Target, an antibiotic biosynthesis monooxygenase from Actinomycetes: MLVLNRFLVPPDTQDDFREQAHAALAALAGCPGYLSGRLARALEDTAAWTLVTEWESVGAYRRALGNFDVKVHATPLLARSLDEPSAFETLAAAGPGEPVTETASDRAAESWR
Starting binder, a 75-residue minibinder: GEEIEEIVERALEQFHFDDDDEREFFLDVLEILIAAAEKGEIEDLEEVFDSFSTWYRIYKRIRDLDDEEEFRRLR

Predicted starting complex, target first:
């Protein structure tokens, strides 16, 4: 599953934000069930940033959020996220030149909204 | 200080916590955000409360999704 957090970062604070994001990624990367993560900035709007992490499950991500190092080093950054949906199930993926791999939905989504 | 105690009381009054473990989790988060403000990483204590409010909503949605995932595994 993917977690996508978006941020609006004033230009004067971007160096500090990058340092916080590095610490956040390091803490998250140390947790069981972490698969990958990327910090990125929008090419069209340098104030728009995103942190994208991949996890084995929602439960793995939630347990990471309870971890002491994550609370200290990641939570202050994550609390700056735009208030919007951030957790996504992976439904399809493809590597370079590979067939599309599909994953069955893990939710009874329409009944649980 | 008294300002910090006031923010903690405000959070306890405004937000619902399902049990003592969840309350302790969110109080830990609030303390961490207050410490960030004291270092100048957050502009002031009202911004701490706004960040806490945002995080409370984000985390509760993640918890609800995790609970749904657990329910499906029990089937």
């Amino acid at each position: 599953m993917l977690v996508l957090n978006r941020f609006l970062v004033p230009p004067d604070t971007q160096d500090d934000f990058r340092e916080q994001a590095h610490a956040a990624l390091a803490a998250l990367a140390g947790c069981p069930g972490y698969l990958s993560g990327r910090l990125a900035r929008a090419l069209e709007d340098t104030a728009a940033w995103t942190l994208v992490t991949e996890w084995e499950s929602v439960g793995a991500y939630r347990r990471a959020l309870g971890n002491f190092d994550v609370k200290v080093h990641a939570t202050p950054l994550l609390a700056r996220s735009l208030d919007e949906p951030s957790a996504f199930e992976t439904l399809a993926a493809a590597g370079p030149g590979e067939p599309v791999t599909e994953t069955a939905s893990d939710r009874a989504a329409e009944s649980w909204r | 200080g008294e300002e910090i105690e006031e923010i903690v009381e405000r959070a306890l009054e405004q937000f619902h916590f399902d049990d003592d473990d969840e309350r302790e989790f969110f109080l830990d988060v609030l303390e961490i955000l207050i410490a960030a403000a004291e270092k100048g990483e957050i502009e002031d204590l009202e911004e701490v409360f706004d960040s806490f409010s945002t995080w409370y909503r984000i985390y509760k949605r993640i918890r609800d999704l995790d609970d749904e995932e657990e329910f499906r595994r029990l089937r």

Every structure and every effect described below comes from a prediction model's own assessment of the interface, and none of it has been confirmed by experiment.

## Design 1: positions 61 and 63

The first design put lysine in place of Arg61 and tyrosine in place of Arg63, both on the binder's third helix. In the template, here the starting binder, Arg61 formed a salt bridge with the target's Asp83 and a hydrogen bond to the backbone of Glu84. Arg63 lay against the target's Arg62, with two like charges close together.

The result was a large predicted loss, so the template stayed as it was. Lys61 kept the positive charge but held no lasting contact, while Tyr63 still rested on Arg62. Lysine has fewer hydrogen-bonding groups than arginine, which may account for part of the loss, although the two substitutions cannot be separated.

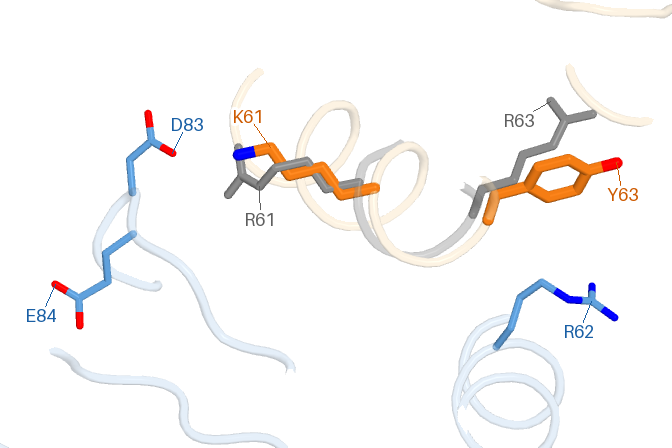
Lysine in place of Arg61 and tyrosine in place of Arg63, with the old side chains in gray, the new ones in orange and the target's Arg62, Asp83 and Glu84 in blue. Here and below, any dashes link polar atoms that lie close in one sampled model; a bond that most other predictions lack is treated as absent in the text.

## Design 2: positions 63 and 69

Tyrosine again replaced Arg63, this time with glutamine in place of Glu69, further along the same helix. Glu69 lay against the target's Val58 and hydrogen-bonded to its backbone, but it also sat near the like charge of Asp106.

Predicted binding was much weaker, and the template was kept. Gln69 still touched Val58 but lost the hydrogen bond, and Tyr63 only grazed Arg62. Removing a negative charge near Asp106 might have been expected to help, so the lost hydrogen bond may have mattered more. Tyr63 could equally be responsible.

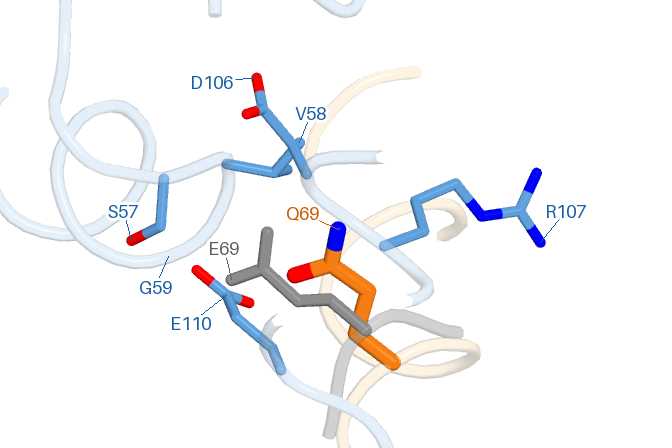
Glutamine in place of Glu69, near the target's Val58, Gly59 and Asp106.

## Design 3: positions 59 and 68

Here phenylalanine stood in place of Tyr59 and tyrosine in place of Glu68. Tyr59 rested on the target's Arg62 and Leu65, and Glu68 formed a salt bridge with Arg107.

The pair brought a predicted loss and was not carried forward. Phe59 kept Leu65 but let go of Arg62. Tyr68 lay against Arg107 and gained a hydrogen bond to Glu110, in exchange for the salt bridge. One plausible reading is that neither new ring made up for the polar group it replaced.

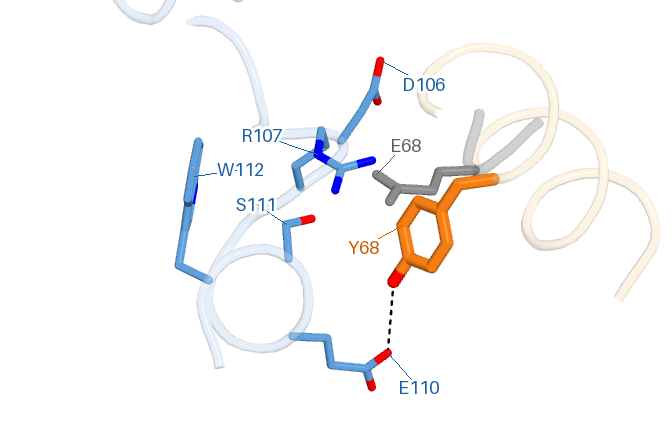
Tyrosine in place of Glu68, near the target's Arg107 and Glu110.

## Design 4: positions 51 and 58

Leucine replaced Ser51, near the start of helix 3, and glutamine replaced Ile58. Ser51 had only grazed the target's Ala79. Ile58 made light contact with Leu78, Ser81, Leu82, Asp83 and Ser86.

This combination gave a predicted gain and became the new template. Leu51 now lay against Ala79 and Arg80, and Gln58 hydrogen-bonded to Ser81. The binder's Glu47 also picked up a salt bridge with Arg80, while Arg61 lost its hydrogen bond to the backbone of Glu84. Leucine offers far more nonpolar surface than serine, which probably suits Ala79, though Gln58 may share the credit.

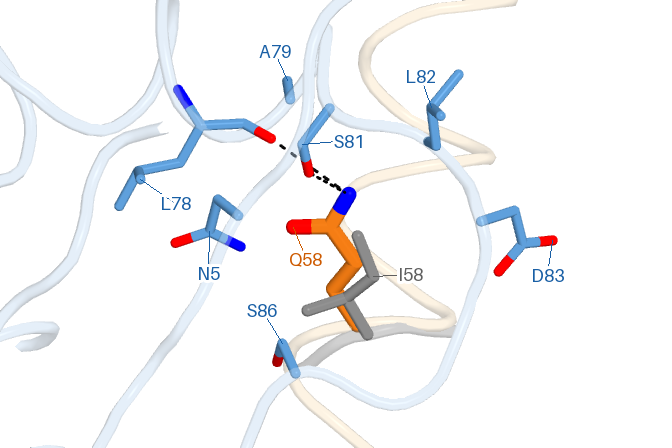
Glutamine in place of Ile58, near the target's Leu78, Ser81 and Asp83.

## Design 5: positions 58 and 70

Position 58 changed again, with leucine in place of Gln58, alongside arginine in place of Glu70. Gln58 held the hydrogen bond to the target's Ser81, whereas Glu70 had no lasting contact.

Predicted binding was stronger, and both substitutions were carried forward. Leu58 touched Leu78, Ser81, Leu82 and Glu84 only lightly, and Arg70 came close to the like charge of the target's Arg62. Arg61 regained its hydrogen bond to the backbone of Glu84, while Asp66 lost its contacts with Val58 and Gly59. These mixed changes do not explain the gain.

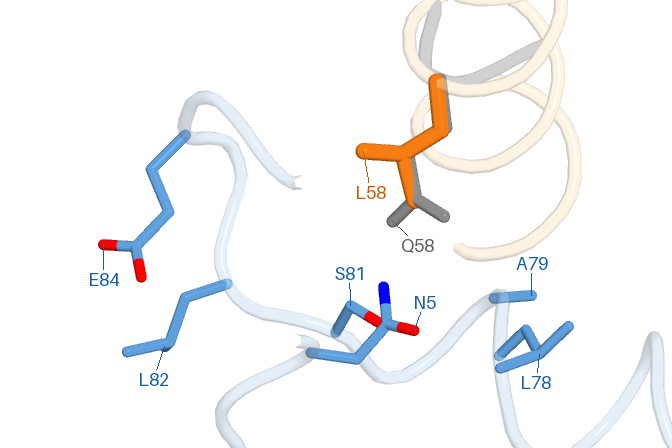
Leucine in place of Gln58, near the target's Leu78, Ser81 and Leu82.

## Design 6: positions 51 and 55

Valine was placed at position 51 in place of Leu51, and histidine in place of Trp55. Leu51 covered the target's Ala79 and Arg80. Trp55 lay across Leu65, Thr75, Leu78 and Ala79.

The substitutions were predicted to be very harmful, and the template stood. The model could not place the altered binder with confidence, so there are no new contacts to interpret. Both side chains became smaller, and histidine is also more polar than tryptophan, so a loss of nonpolar cover is a reasonable guess.

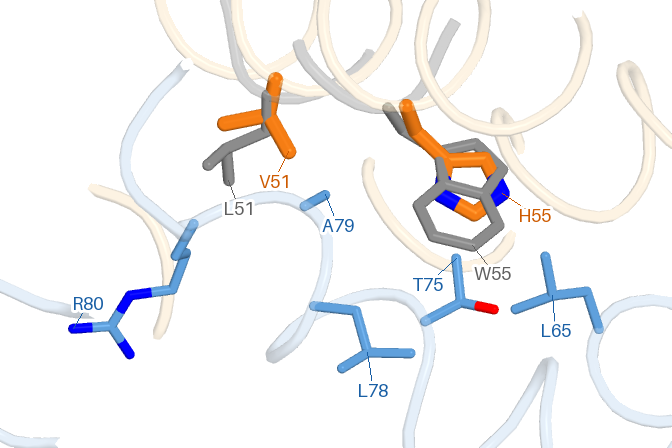
Histidine in place of Trp55 and valine in place of Leu51, near the target's Leu65, Leu78 and Ala79.

## Design 7: positions 63 and 72

This design carried lysine in place of Arg63 and leucine in place of Arg72. Arg63 rested on the target's Arg62. Arg72 lay against Asp106 and Arg107 and hydrogen-bonded to the backbone of Asp106, but its charge also sat near that of Arg107.

The pair was predicted to be harmless, with no real change, and the template was retained. Lys63 kept its place against Arg62, while Leu72 only brushed Asp106 and Arg107. Arg72 may gain from one neighbor about what it loses to the other, which would make it easy to replace.

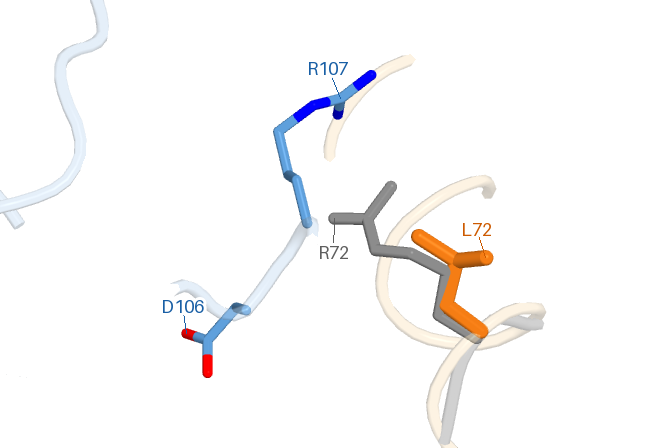
Leucine in place of Arg72, near the target's Asp106 and Arg107.

## Design 8: positions 61 and 68

Serine took over from Arg61 and phenylalanine from Glu68. In the template, Arg61 bridged to the target's Asp83 and hydrogen-bonded to the backbone of Glu84, and Glu68 paired with Arg107.

A large predicted loss followed, and neither substitution was kept. Ser61 reached nothing steadily, and Phe68 lay against Arg107 without a salt bridge. New contacts did appear, including one between the binder's Arg72 and Asp106, but they did not rescue the design. Serine is short and uncharged, so it cannot replace arginine's salt bridge.

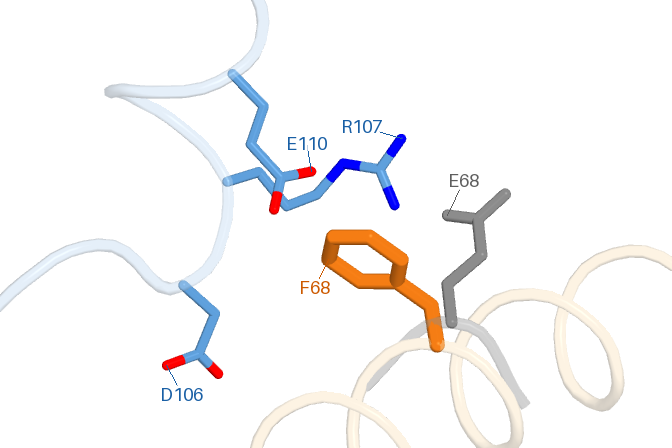
Phenylalanine in place of Glu68, near the target's Asp106, Arg107 and Glu110.

## Design 9: positions 63 and 66

Leucine replaced Arg63 and threonine replaced Asp66. Both template residues lay against the target's Arg62, and Asp66 also formed a salt bridge with it.

Predicted binding was weaker, leaving the template in place. Leu63 still rested on Arg62, and Thr66 touched both Val58 and Arg62. However, the salt bridges from the binder's Asp67 to Arg62 and from Glu68 to Arg107 disappeared along with that of Asp66. The loss of negative charge facing Arg62 is the likeliest reason.

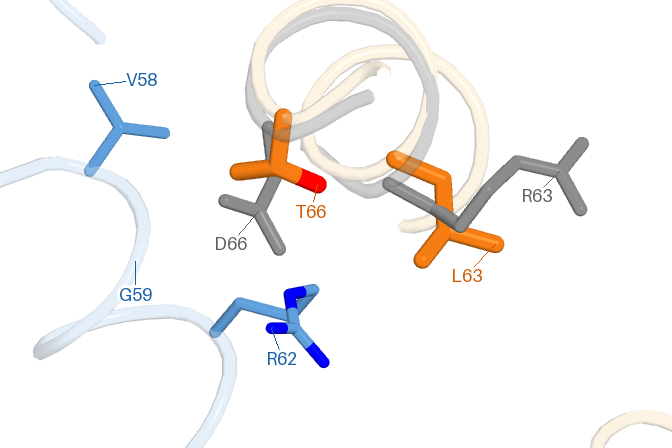
Threonine in place of Asp66 and leucine in place of Arg63, near the target's Val58, Gly59 and Arg62.

## Design 10: positions 58 and 68

Aspartate was introduced in place of Leu58, and leucine in place of Glu68. Leu58 had light contacts with the target's Leu78, Ser81, Leu82 and Glu84, and Glu68 had its salt bridge with Arg107.

The outcome was a predicted loss, and the template did not change. Asp58 hydrogen-bonded to Ser86, while Leu68 merely skimmed Arg107. A negative charge at position 58 sits poorly beside the target's leucines and Glu84, which may outweigh the new hydrogen bond, but the substitution at 68 could also have contributed.

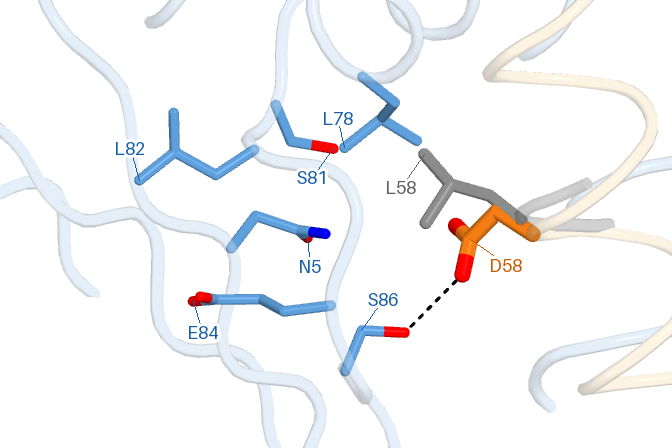
Aspartate in place of Leu58, near the target's Leu78, Leu82, Glu84 and Ser86.

## Design 11: positions 7 and 54

Leucine replaced Ile7 on the first helix, and asparagine replaced Thr54 on the third. Ile7 had no lasting contact with the target, and Thr54 only grazed Ala79 and Ser81.

The design showed a predicted gain and became the template. Leu7 still made no steady contact. Asn54 hydrogen-bonded to the backbone of Ala79 and Ser81, which fits an amide side chain's ability to both donate and accept hydrogen bonds. That makes position 54 the more likely source of the gain, though the pair was never split.

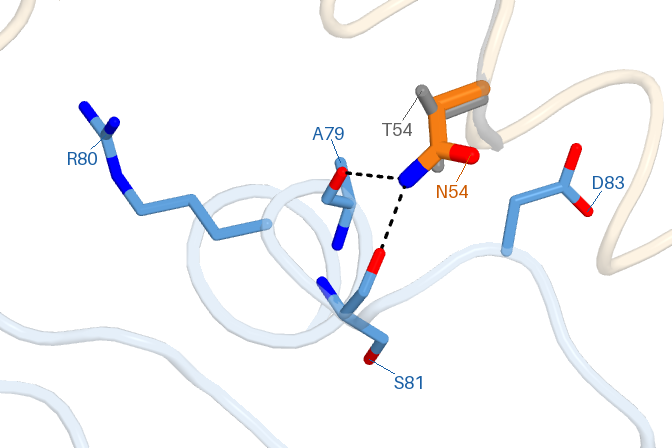
Asparagine in place of Thr54, near the target's Ala79 and Ser81.

## Design 12: positions 55 and 66

Glutamine was placed where Trp55 had been, and tyrosine where Asp66 had been. Trp55 covered the target's Leu65, Thr75, Leu78 and Ala79, and Asp66 formed a salt bridge with Arg62.

Predicted binding fell sharply, so the template was kept. Gln55 touched only Thr75. Tyr66 turned to Val58 and Gly59, and the binder's Tyr59 and Asp67 also lost their contacts with Arg62. A polar amide is a poor substitute for a broad aromatic ring over leucines, and losing the charge at 66 probably added to the damage.

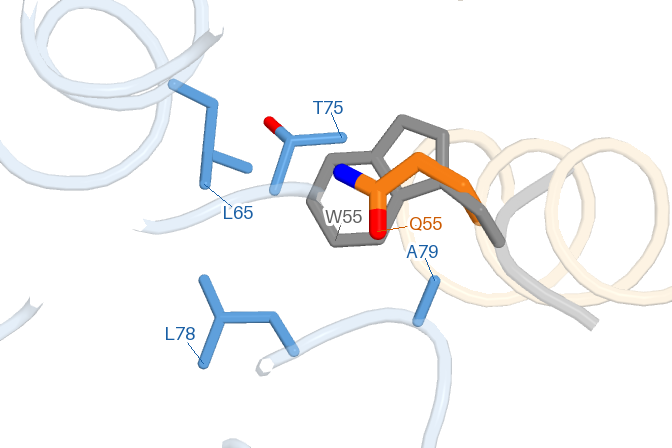
Glutamine in place of Trp55, near the target's Leu65, Thr75, Leu78 and Ala79.

## Design 13: positions 51 and 61

Alanine stood in for Leu51 and glutamine for Arg61. Leu51 rested on the target's Ala79 and Arg80, and Arg61 held Asp83 and the backbone of Glu84.

This was a predicted loss, and the template carried on. Ala51 kept only Ala79, Gln61 had no lasting contact, and the binder's Glu47 lost its salt bridge with Arg80. Less nonpolar surface at 51 and a missing positive charge at 61 would both be expected to hurt.

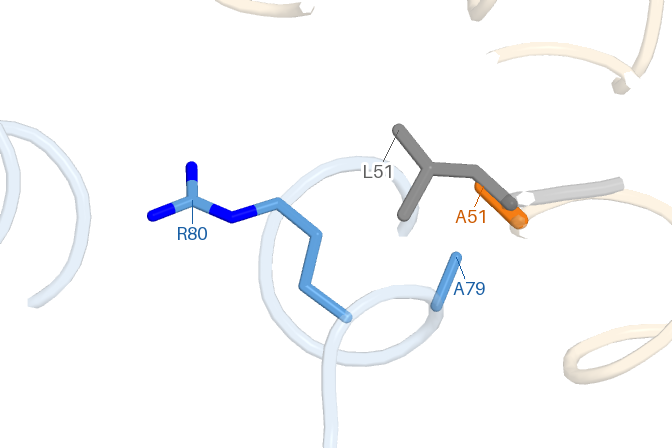
Alanine in place of Leu51, near the target's Ala79 and Arg80.

## Design 14: positions 57 and 62

Isoleucine replaced Arg57 and serine replaced Ile62. Arg57 formed a salt bridge with the target's Asp83, and Ile62 lay against Tyr61 and Arg62.

The predicted loss was large, and the template remained. The model again gave no reliable placement, so the new contacts are unknown. The swap put a nonpolar side chain where a charge had been and a polar one where a nonpolar one had been, a mismatch at both positions that may explain the result.

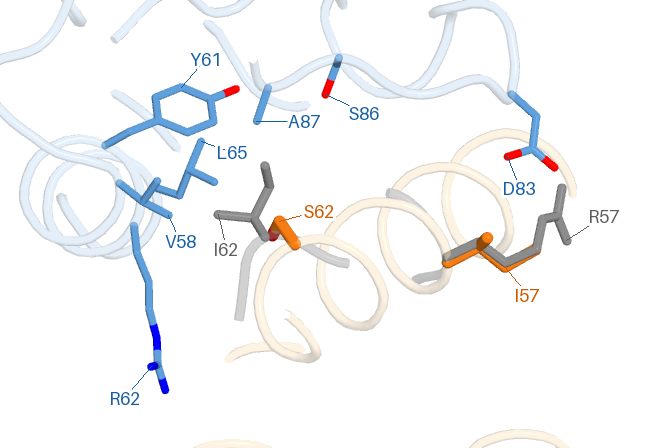
Serine in place of Ile62 and isoleucine in place of Arg57, laid onto the earlier design's pose, near the target's Tyr61, Arg62 and Asp83.

## Design 15: positions 51 and 62

Glutamate came in for Leu51 and valine for Ile62. Their template contacts were with the target's Ala79 and Arg80 for Leu51, and with Tyr61 and Arg62 for Ile62.

The design was predicted to be severely harmful and was dropped. Glu51 touched only Ala79, and the salt bridge between the binder's Glu47 and Arg80 was gone. Val62 kept its neighbors and added Leu65. A charged group against Ala79 looks the likelier problem, since the contacts at 62 held up.

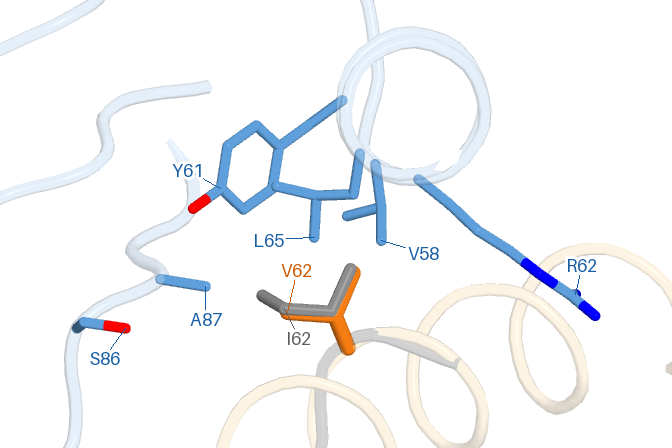
Valine in place of Ile62, near the target's Tyr61, Arg62 and Leu65.

## Design 16: positions 41 and 68

Aspartate replaced Glu41, in a loop, and glycine replaced Glu68. Glu41 only skimmed the target's Arg80, and Glu68 formed the salt bridge with Arg107.

Predicted binding was essentially unchanged, and the template was retained. Asp41 skimmed Arg80 as before, and Gly68 touched nothing. The binder's Arg73 gained a salt bridge with Asp106, which may have offset the one lost at 68.

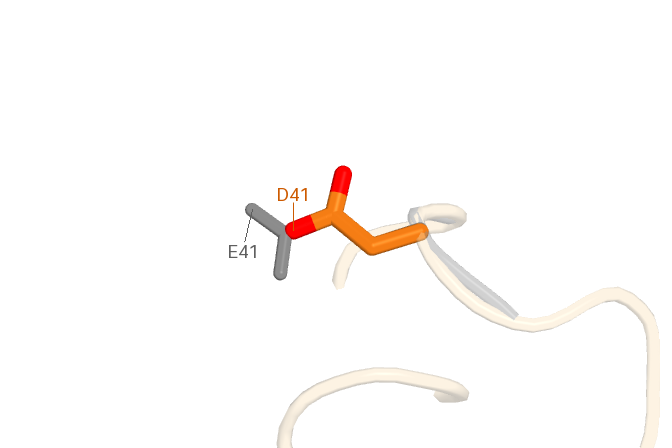
Aspartate in place of Glu41, with no target residue close enough to be drawn.

## Design 17: positions 63 and 72

Histidine was set in place of Arg63 and isoleucine in place of Arg72. Both arginines lay against target arginines, Arg62 and Arg107 respectively, with like charges close.

The pair gave a predicted loss, and the template stayed. The binder shifted on the target. His63 only grazed Arg62, Ile72 had no steady contact, and the salt bridges from the binder's Asp67 and Glu68 were lost. With the whole pose moved, the loss cannot be assigned to either side chain.

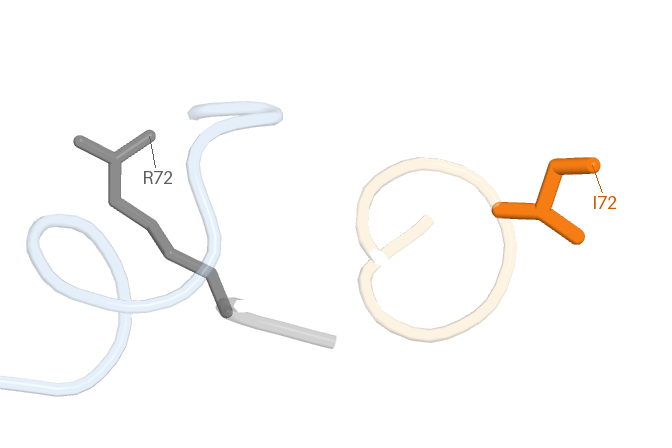
Isoleucine in place of Arg72, with the old binder laid onto the new pose and no target residue close enough to be drawn.

## Design 18: positions 58 and 75

Glutamine returned in place of Leu58, and threonine replaced Arg75 in the tail. Leu58 had only light contacts, and Arg75 had none that lasted.

No meaningful change was predicted, so the template was left alone. Gln58 hydrogen-bonded to Ser81 and to the backbone of Ser81 and Leu82, while Thr75 stayed clear of the target. The new hydrogen bonds may simply have balanced the nonpolar contact given up.

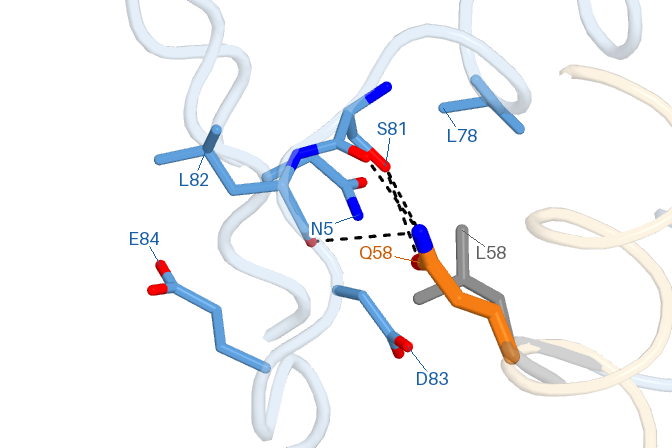
Glutamine in place of Leu58, near the target's Leu78, Ser81 and Leu82.

## Design 19: positions 47 and 54

Glutamine took the place of Glu47 and methionine that of Asn54. Glu47 formed a salt bridge with the target's Arg80, and Asn54 hydrogen-bonded to the backbone of Ala79 and Ser81.

The predicted loss was large, and the template was unchanged. Gln47 made no lasting contact, and Met54 lay against Pro76 and Ala79. The binder also shifted, and its Asp28 lost a salt bridge with Lys71. Both substitutions removed polar contacts, a likely contributor to the loss.

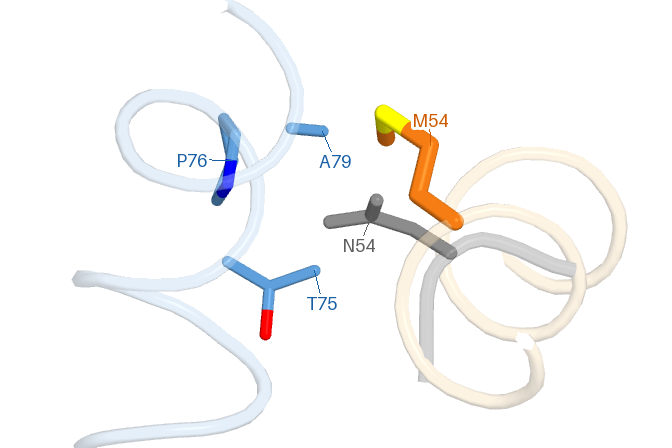
Methionine in place of Asn54, with the old binder laid onto the new pose, near the target's Pro76 and Ala79.

## The final design

The best design overall was therefore the eleventh. It differs from the starting binder by Leu7, Leu51, Asn54, Leu58 and Arg70, and together these give a large predicted gain.

Final binder: GEEIEELVERALEQFHFDDDDEREFFLDVLEILIAAAEKGEIEDLEEVFDLFSNWYRLYKRIRDLDDEERFRRLR

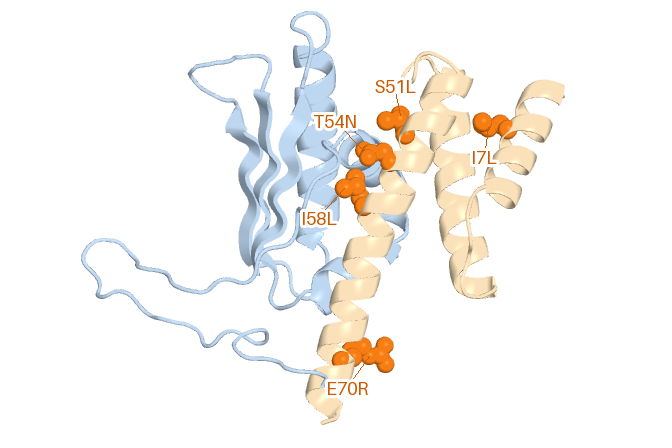
The whole final complex, with the target in pale blue, the binder in pale orange and the side chains that differ from the start as orange spheres.

## What this target wants from a binder

The predictions favor a third helix that presents nonpolar and charged side chains to matching parts of the target. Trp55 anchors the nonpolar part, over the target's Leu65, Thr75, Leu78 and Ala79, and both smaller, more polar replacements came with large losses. Position 51 favors leucine against Ala79 and Arg80; valine, alanine and glutamate all appeared in losing pairs. Ile62 is best left nonpolar, though even valine came with a loss there, in company with Glu51.

Around these sit the polar contacts. Arginine is favored at 61, facing Asp83 and Glu84, since lysine, serine and glutamine all lost the contact and the designs fared worse. Arg57, also paired with Asp83, was changed only once, with a poor result. Aspartate at 66 suits the target's Arg62, and asparagine at 54 suits the exposed backbone at Ala79 and Ser81.

Some positions look forgiving. Position 58 accepted leucine or glutamine equally well, but aspartate came with a loss. Glycine at 68 and leucine at 72 were tolerated in their pairs, so the arginine and glutamate there seem less critical. On helix 2, Phe25, Asp28, Val29, Ile32 and Leu33 meet Lys71, Thr75 and Pro76, but they were never varied, so their importance is untested.

What to avoid, on these predictions, is shrinking or polarizing the side chains over Leu65, Leu78 and Ala79, and removing the charges that face Asp83 and Arg62. Because every design changed two positions at once, these remain leanings rather than proofs.